Q: What chemical problem does this site pose for a binder?

A: The target, a DUF4222 domain-containing protein from Acinetobacter, presents strands bearing leucine and isoleucine side chains, bordered by polar loops and charged groups. A binder has to cover the greasy part while accommodating the charges and backbone groups around it. All structures and binding effects here are computed estimates that only experiments could confirm.

Q: The target sequence is: MLEQSEKYDFLIGDVVVLTKQCRNFYSNDLFEIKGKATQRLWSIKSSNHLIIVATNEIRSASVAELQAKRRLTKAEQALAEVS

The starting design, a helical minibinder of 70 residues, is: SLEEFLERLVDEIINDFPKRERIERNFERLVQQIREKMPEDYSEDEIERAIAKAKERFAEKLREKEEEEN

Computed backbone of the complex, before any changes:
Amino acid sequence: MLEQSEKYDFLIGDVVVLTKQCRNFYSNDLFEIKGKATQRLWSIKSSNHLIIVATNEIRSASVAELQAKRRLTKAEQALAEVS
Amino acid sequence: SLEEFLERLVDEIINDFPKRERIERNFERLVQQIREKMPEDYSEDEIERAIAKAKERFAEKLREKEEEEN
């Protein structure tokens, strides 16, 4: 059966990483979504940080990132793709 | 509510971070982020009331955690 393409609505418990839209805070942690403050704001938590982010400041972690347990750079993602 | 949302985040900070310094730094960051990000959704008065309540809960919970650790 074909899957319907949807815009990402994040769910509590999803594992995400920060995107470059997140300018005021830098971390390569994997974060878990802990809650939704508003329609556009989420609380996310890692072992090191609990922060509030907008929807465009996060994206789902890739399989490679889940395995590495951190956000990967473009170069690291390319390397994981050929491995 | 905003107050209930922040109460949960305070609890997460207190319960899940191992050192007092990290707990305090995450709480300070939380307060800064609330003031920076939430005015589009909540009035200034609502925001400051929620922050004040969160600060009270944070102080209470941090004191309780220290008593448990001797």
């Amino acid at each position: 059966m074909l899957e319907q393409s949807e815009k990402y609505d994040f769910l509590i418990g999803d594992v995400v990483v920060l995107t470059k839209q997140c300018r005021n805070f830098y971390s390569n942690d994997l974060f878990e979504i802990k809650g939704k403050a508003t329609q556009r704001l989420w609380s996310i938590k890692s072992s090191n940080h609990l922060i509030i982010v907008a929807t465009n400041e996060i994206r789902s972690a890739s399989v490679a990132e889940l395995q590495a347990k951190r956000r990967l750079t473009k170069a690291e993602q390319a390397l994981a793709e050929v491995s | 509510s905003l107050e209930e949302f922040l109460e949960r985040l305070v609890d997460e900070i207190i319960n899940d971070f191992p050192k007092r310094e990290r707990i305090e730094r995450n709480f300070e960051r939380l307060v800064q982020q609330i003031r920076e990000k939430m005015p589009e959704d909540y009035s200034e008065d609502e925001i400051e009331r929620a922050i004040a309540k969160a600060k009270e809960r944070f102080a209470e919970k941090l004191r309780e955690k220290e008593e448990e650790e001797n």

What happens when binder Lys37, in helix 2, goes to Tyr?

A: The candidate ranks lower, so the start remains the working design. Both residues lie against target Leu41 and Ile52 and hydrogen-bond through their backbone to target Arg40. Lysine also forms a salt bridge with target Glu57, where tyrosine offers only a hydrogen bond. A flexible, charged side chain may suit this spot better than a rigid ring.

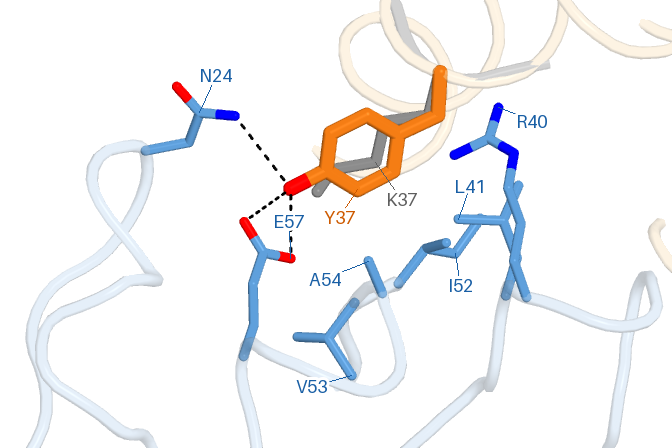
Lys37 to Tyr near target Arg40, Leu41, Ile52 and Glu57, with the old side chain gray, the new one orange and target residues blue. These views use one predicted model apiece and draw its polar contacts as dashes; some don't hold up in repeat predictions, and the text doesn't count them.

Q: What about Phe5 to Met, in helix 1?

A: It ranks about the same and is not kept. The ring covers target Lys36, Ala37 and Ser43, while methionine reaches only Ala37. Binder Met38 gains contact with target Thr38, which may compensate.

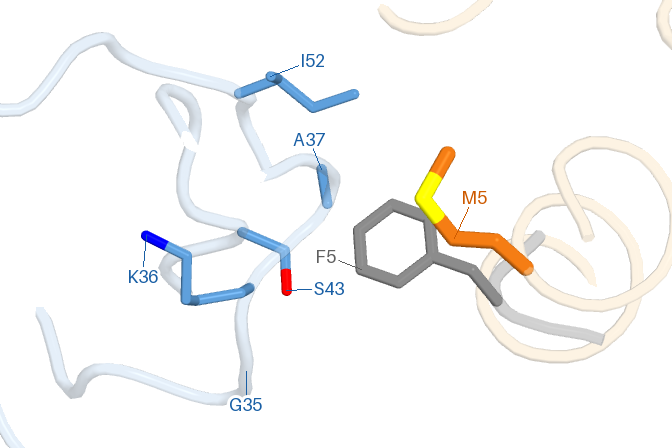
Phe5 to Met beside target Lys36, Ala37 and Ser43.

Q: Suppose Phe5 to Ser comes with Arg29 to Val and Leu30 to His in helix 2.

A: That candidate ranks far lower and is dropped. Originally, Phe5 covers the target strand around Ala37, Arg29 meets target Phe25, and Leu30 meets target Ile52. Now the binder cannot be placed reliably at all. Losing nonpolar surface from both helices is a plausible cause, though no single replacement can be blamed.

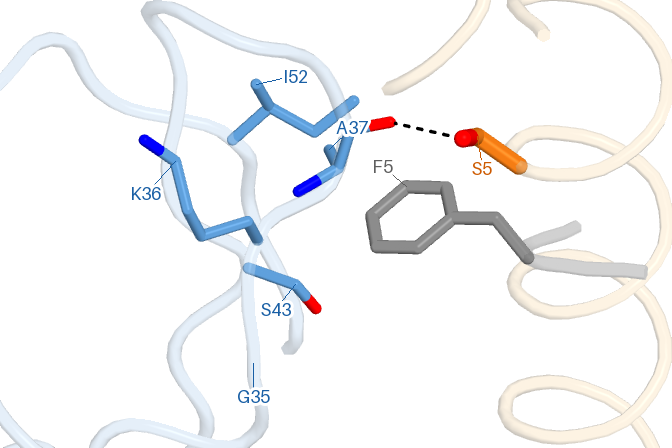
Phe5 to Ser beside target Lys36, Ala37 and Ser43.

Q: How does Asp41 to Lys fare, in the loop after helix 2?

A: The ranking holds level, and the working design stands. Lysine keeps the contact with target Thr38 but cannot pair with target Arg40 as aspartate does. Binder Lys37 also loses its salt bridge to target Glu57, while Met38 gains contact with target Thr38. Neither bridge seems indispensable here.

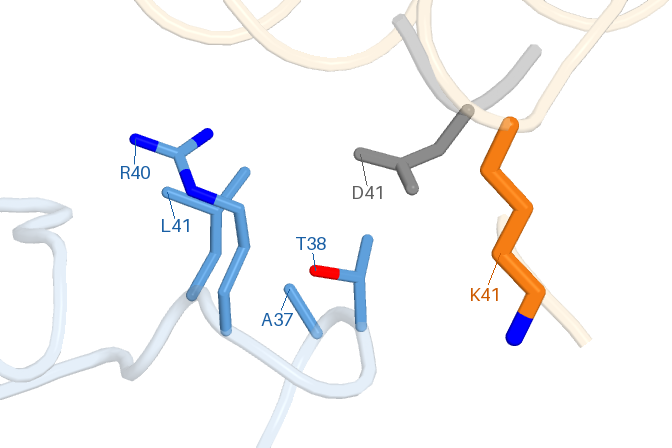
Asp41 to Lys near target Thr38 and Arg40.

Q: And Glu12 to Phe in helix 1, with Lys37 to Leu and the loop replacement Tyr42 to Trp?

A: Together they rank lower and are set aside. Phe12 lies against target Lys34, Lys45 and Leu50 but gives up the salt bridge to Lys34. Leu37 only grazes target Leu41, losing lysine's polar links, and Trp42 stays as marginal as tyrosine. The added hydrophobic bulk apparently fails to repay the lost polar contacts.

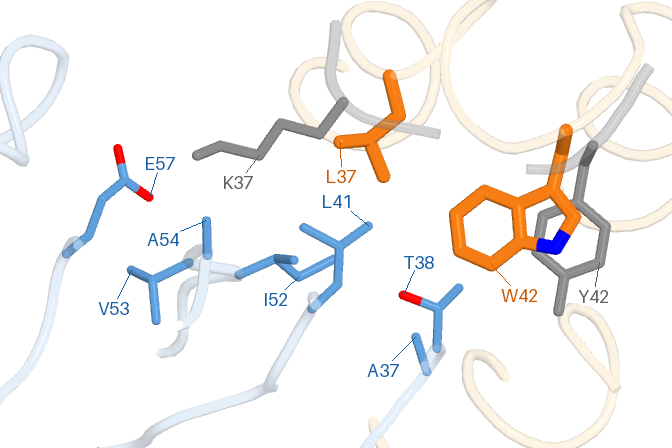
Lys37 to Leu and Tyr42 to Trp near target Ala37, Thr38, Leu41 and Glu57.

Q: What comes of Glu12 to Asn, Phe17 to Trp in the first loop, and Arg22 to Val in helix 2?

A: They rank lower, so none is kept. Asn12 loses the salt bridge to target Lys34, and Val22 cannot make arginine's hydrogen bond to target Asn48. Trp17 keeps most of phenylalanine's contacts and bonds to the backbone of target Ser47. The polar losses may outweigh that gain.

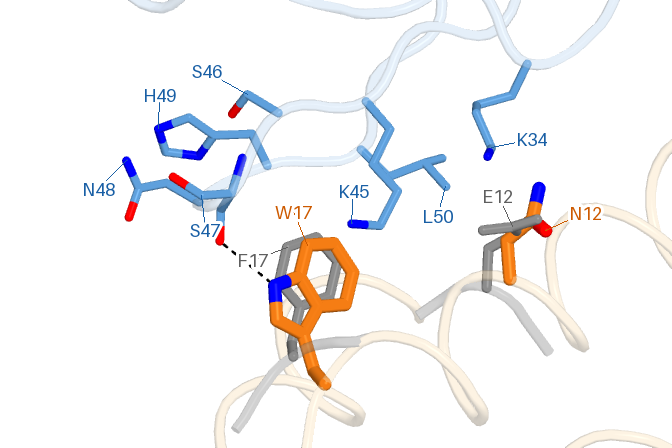
Phe17 to Trp and Glu12 to Asn near target Lys34, Lys45, Ser47 and Leu50.

Q: How about Ile34 to Ser, in helix 2?

A: This one ranks higher and becomes the working design. Isoleucine rests against target Ile52, which serine hardly reaches. However, binder Phe5 and Leu9 now contact Ile52, and Glu36 hydrogen-bonds to target Asn24. The smaller side chain may let helix 1 settle closer, so that other nonpolar residues cover Ile52.

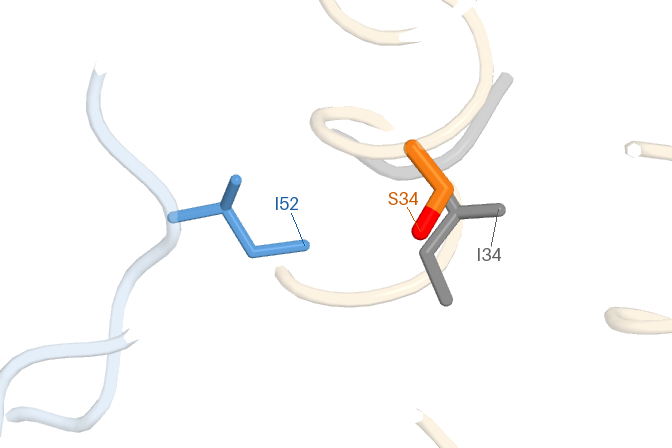
Ile34 to Ser beside target Ile52.

Q: What do Glu12 to Lys, Arg29 to Lys and Asp41 to Leu do?

A: The candidate ranks far lower, and the Ser34 design stays. No trustworthy binding arrangement emerges. Before the change, Glu12 touches target Lys34, Arg29 touches target Phe25, and Asp41 bonds to target Thr38 and Arg40. Putting lysine beside Lys34 could cause repulsion, and leucine cannot make aspartate's bonds, but these effects are not separated.

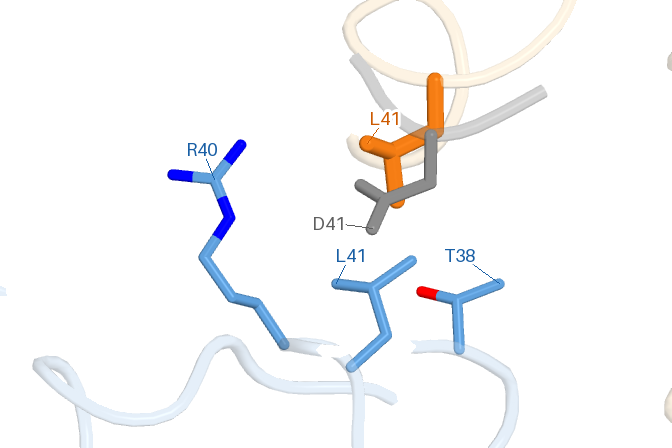
Asp41 to Leu near target Thr38, Arg40 and Leu41.

Q: Take Asp16 to Ser in helix 1, with Asp45 to Arg and Glu60 to Arg in helix 3.

A: The combination ranks higher, and all three join Ser34 in the working design. Ser16 gives up the salt bridge to target Lys45. Meanwhile, binder Glu12 touches Lys45 and regains a bridge to target Lys34, and Arg22 bonds to the backbone of target Ser47. Positions 45 and 60 make no lasting target contact before or after. Local rearrangement or the binder's reduced negative charge could be responsible, so the credit is shared.

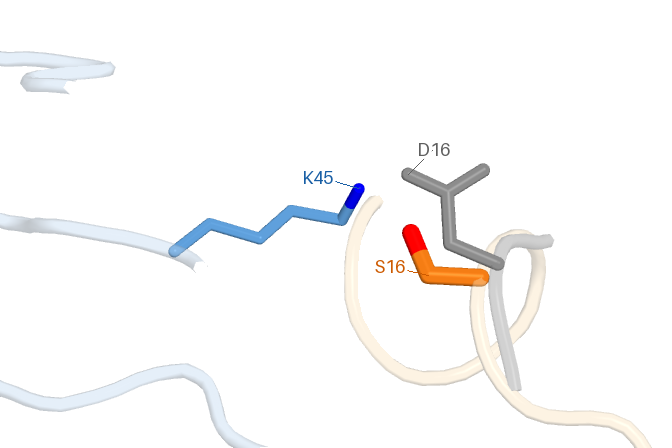
Asp16 to Ser beside target Lys45.

Q: What about Leu9 to Gln in helix 1, with Glu28 to Asp and Met38 to Phe in helix 2?

A: The rank is essentially unchanged, and they are not adopted. Gln9 trades leucine's contacts with target Leu50 and Ile52 for a hydrogen bond to target Ser43. Phe38 extends methionine's reach from target Leu41 to Ala37, Thr38 and Ile52, while position 28 stays off the interface. Gains and losses may cancel.

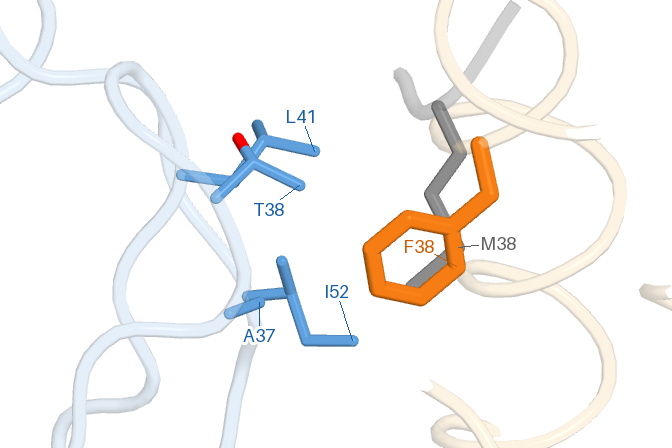
Met38 to Phe near target Ala37, Thr38, Leu41 and Ile52.

Q: And Leu9 to Gln alone?

A: It ranks level with the working design, which stays. Glutamine again bonds to target Ser43 and leaves Leu50 and Ile52. The position seems to accept either nonpolar contact or a hydrogen bond, even without Phe38.

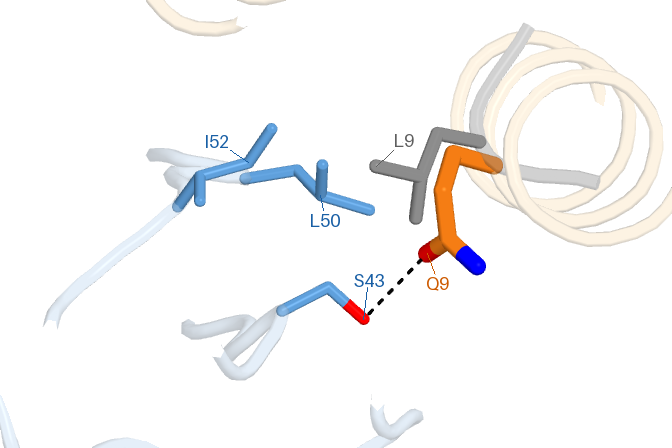
Leu9 to Gln near target Ser43, Leu50 and Ile52.

Q: Suppose Glu7 to Arg, in helix 1, accompanies Leu9 to Gln and Lys37 to Tyr.

A: The three rank about even and are not carried forward. Position 7 stays clear of the target, and Gln9 bonds to target Ser43. Tyr37 spreads over target Leu41, Ile52 and Val53 and hydrogen-bonds to Glu57, replacing lysine's salt bridge and its bonds to target Arg40 and Ile52. The broader contact brings no net gain.

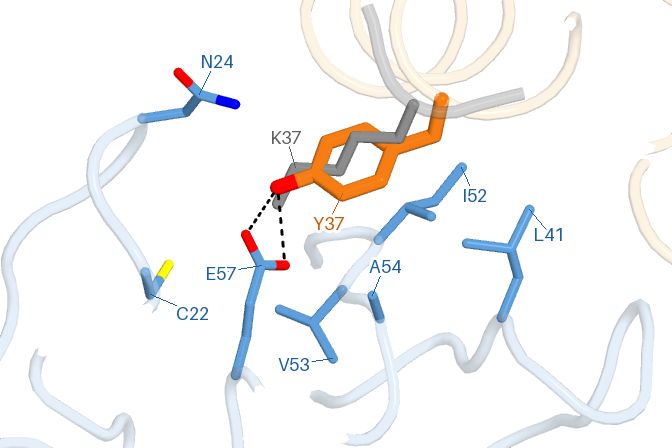
Lys37 to Tyr near target Leu41, Ile52, Val53 and Glu57.

Q: How does Lys37 to Tyr do alone in this working design?

A: Alone, it ranks lower, so lysine stays. Tyrosine covers the same patch and keeps the bond to target Arg40, but the salt bridge to target Glu57 and the bond to target Ile52's backbone disappear. Binder Met38 and Asp41 also lose contact with target Leu41, suggesting that the ring disturbs its neighbors.

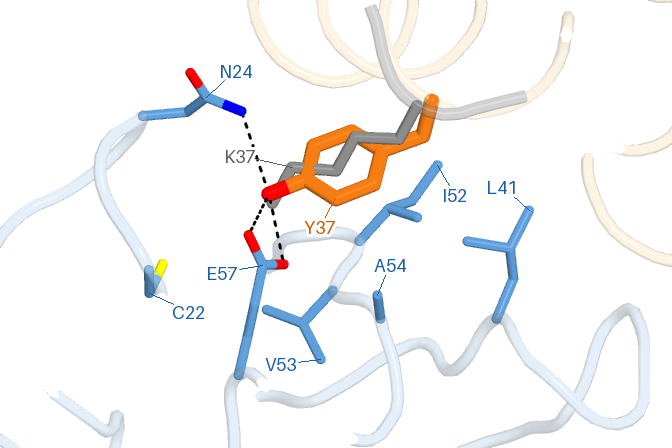
Lys37 to Tyr beside target Leu41, Ile52, Val53 and Glu57.

Q: What about Arg22 to Lys?

A: There is no real shift in rank, and arginine is retained. Its hydrogen bonds to the backbone of target Ser47 and Asn48 give way to simple contact with Asn48. Those bonds appear dispensable, at least with another long, basic side chain in place.

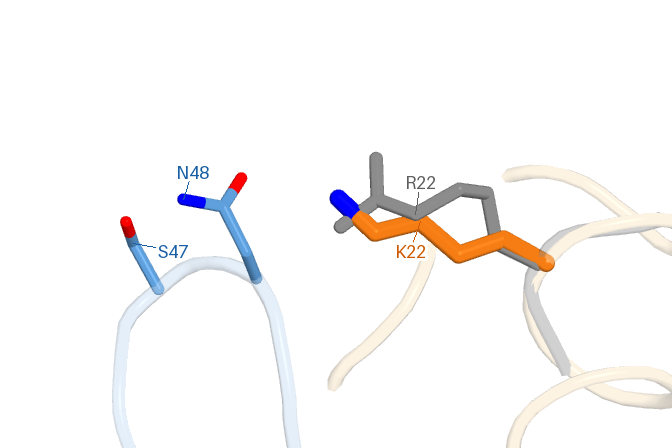
Arg22 to Lys near target Ser47 and Asn48.

Q: And Lys19 to Gly, in the first loop?

A: It ranks about the same, leaving the working design as it is. Neither residue engages the target consistently, and the loop seems to tolerate glycine's flexibility.

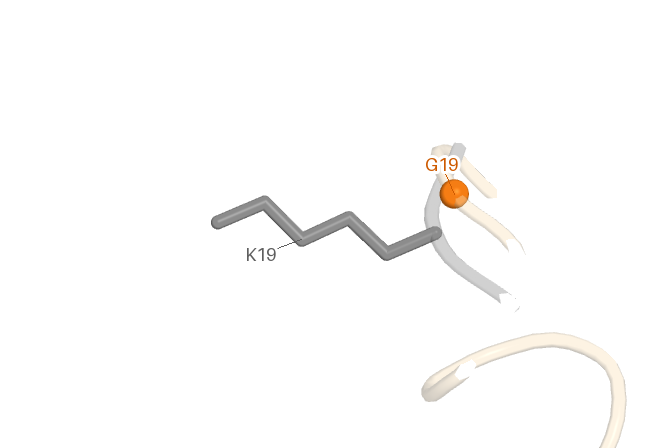
Lys19 to Gly, with no target residue close enough to be drawn.

Q: What if Leu9 to Gln and Lys37 to Tyr come with Glu67 to Ala, in helix 3?

A: The candidate ranks on a par with the working design and does not replace it. Gln9 bonds to target Ser43, Tyr37 exchanges lysine's polar links for hydrogen bonds to target Asn24 and Glu57, and position 67 remains away from the target. Both level results with Tyr37 include Gln9, hinting at compensation, although each has a third replacement.

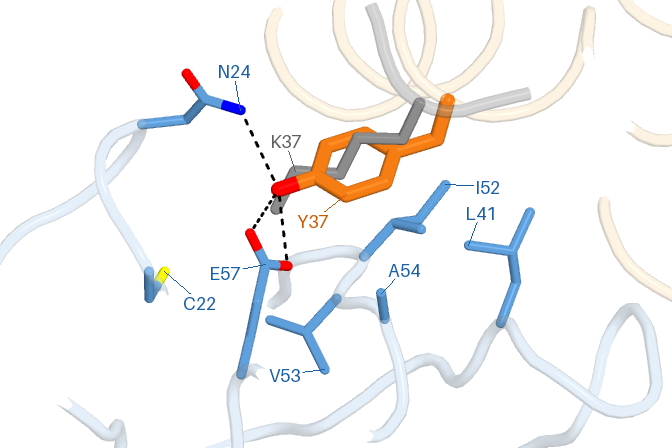
Lys37 to Tyr near target Asn24, Ile52, Ala54 and Glu57.

Q: How about Glu3 to Asp in helix 1 and Gln32 to Arg in helix 2, with Lys37 to Tyr?

A: This set ranks lower and is discarded. Positions 3 and 32 have no persistent target partner in either form. Tyr37 again loses the salt bridge to target Glu57, and Met38 leaves target Leu41, much as with tyrosine alone.

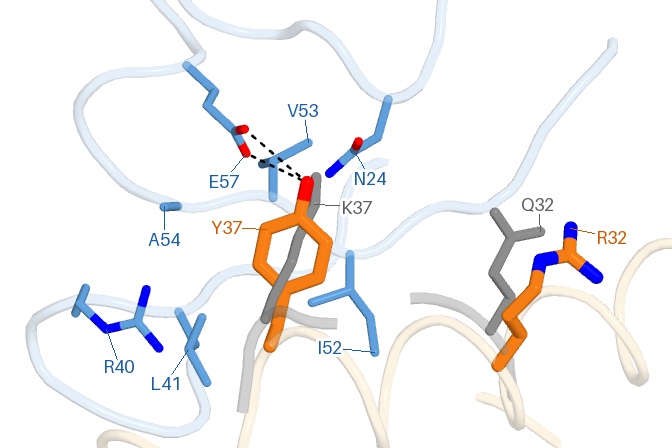
Lys37 to Tyr and Gln32 to Arg, with target Arg40, Leu41, Ile52 and Glu57.

Q: And Glu3 to Asp and Lys37 to Tyr, with Glu44 to Pro in helix 3?

A: Lower is where it ranks, so the working design stands. Positions 3 and 44 stay off the interface. Tyr37 touches more of the target than lysine but lacks its salt bridge, and binder Met38 and Asp41 lose target Leu41. Tyrosine is the likeliest cause, though proline could also affect the helix.

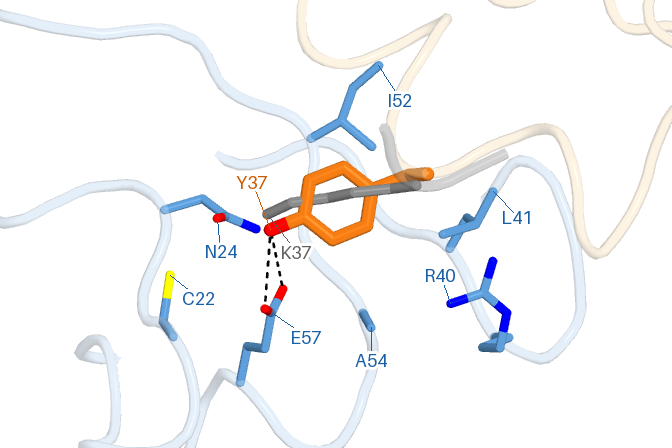
Lys37 to Tyr near target Arg40, Leu41, Ala54 and Glu57.

Q: What happens with Ser16 to Leu, Phe17 to Tyr and Asp41 to Asn?

A: The candidate ranks far lower and is not kept. Leu16 gains contact with target Lys45, and Tyr17 bonds to the backbone of target Asn48 but leaves His49. Asn41 keeps its bond to target Thr38 without the bridge to Arg40. Binder Glu12 loses target Lys34 and Lys45, and Ile13 loses target Leu50. Since Asp41 to Lys is tolerated in the starting design, a displaced helix 1 may matter more than the lost charge at 41.

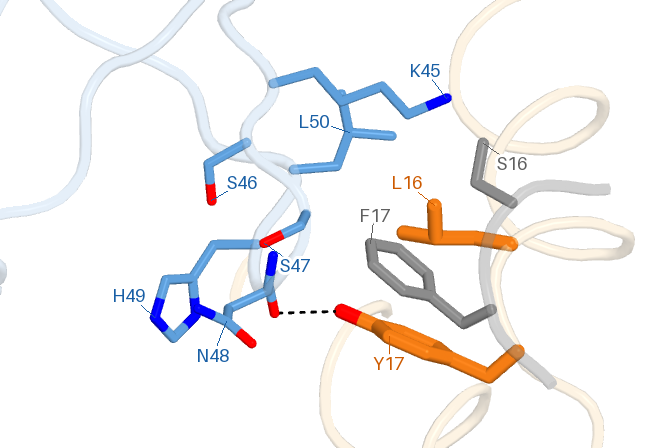
Phe17 to Tyr and Ser16 to Leu near target Lys45, Asn48, His49 and Leu50.

Q: Which design is best overall?

A: The one carrying Asp16 to Ser, Ile34 to Ser, Asp45 to Arg and Glu60 to Arg. It ranks far higher than the start, and its interface is predicted with confidence.

Its sequence is: SLEEFLERLVDEIINSFPKRERIERNFERLVQQSREKMPEDYSEREIERAIAKAKERFARKLREKEEEEN

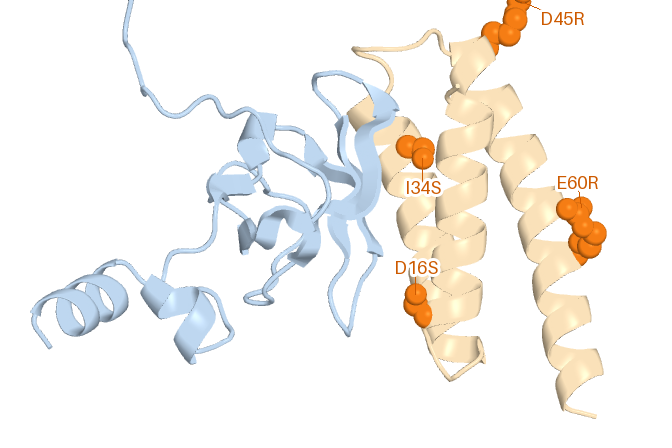
The final complex, with the target pale blue, the binder pale orange and side chains that differ from the start as orange spheres.

Q: What does this target want from a binder?

A: The predictions favor nonpolar cover for target Leu50 and Ile52, supplied by binder Phe5, Leu9, Ile13 and Leu30, with Phe17 against target Asn48 and His49 and Met38 against target Leu41. Position 34 does better with small serine than with isoleucine. Methionine at 5 and glutamine at 9 are tolerated.

Around that center, binder Asn26, Gln33 and Lys37 hydrogen-bond to the target backbone at Leu50 and Ile52. The predictions favor lysine at 37, near target Glu57, and probably an acid at 12, near target Lys34. Glu40 and Asp41 pair with target Arg40, though the charge at 41 appears negotiable, and either arginine or lysine serves at 22. Ser16, Arg45 and Arg60 are favored as a group.

They argue against tyrosine at 37, which at best breaks even, and against stripping nonpolar side chains from both helices or removing several polar contacts at once, although that evidence comes from combined replacements. Touching more of this target does not by itself improve predicted binding.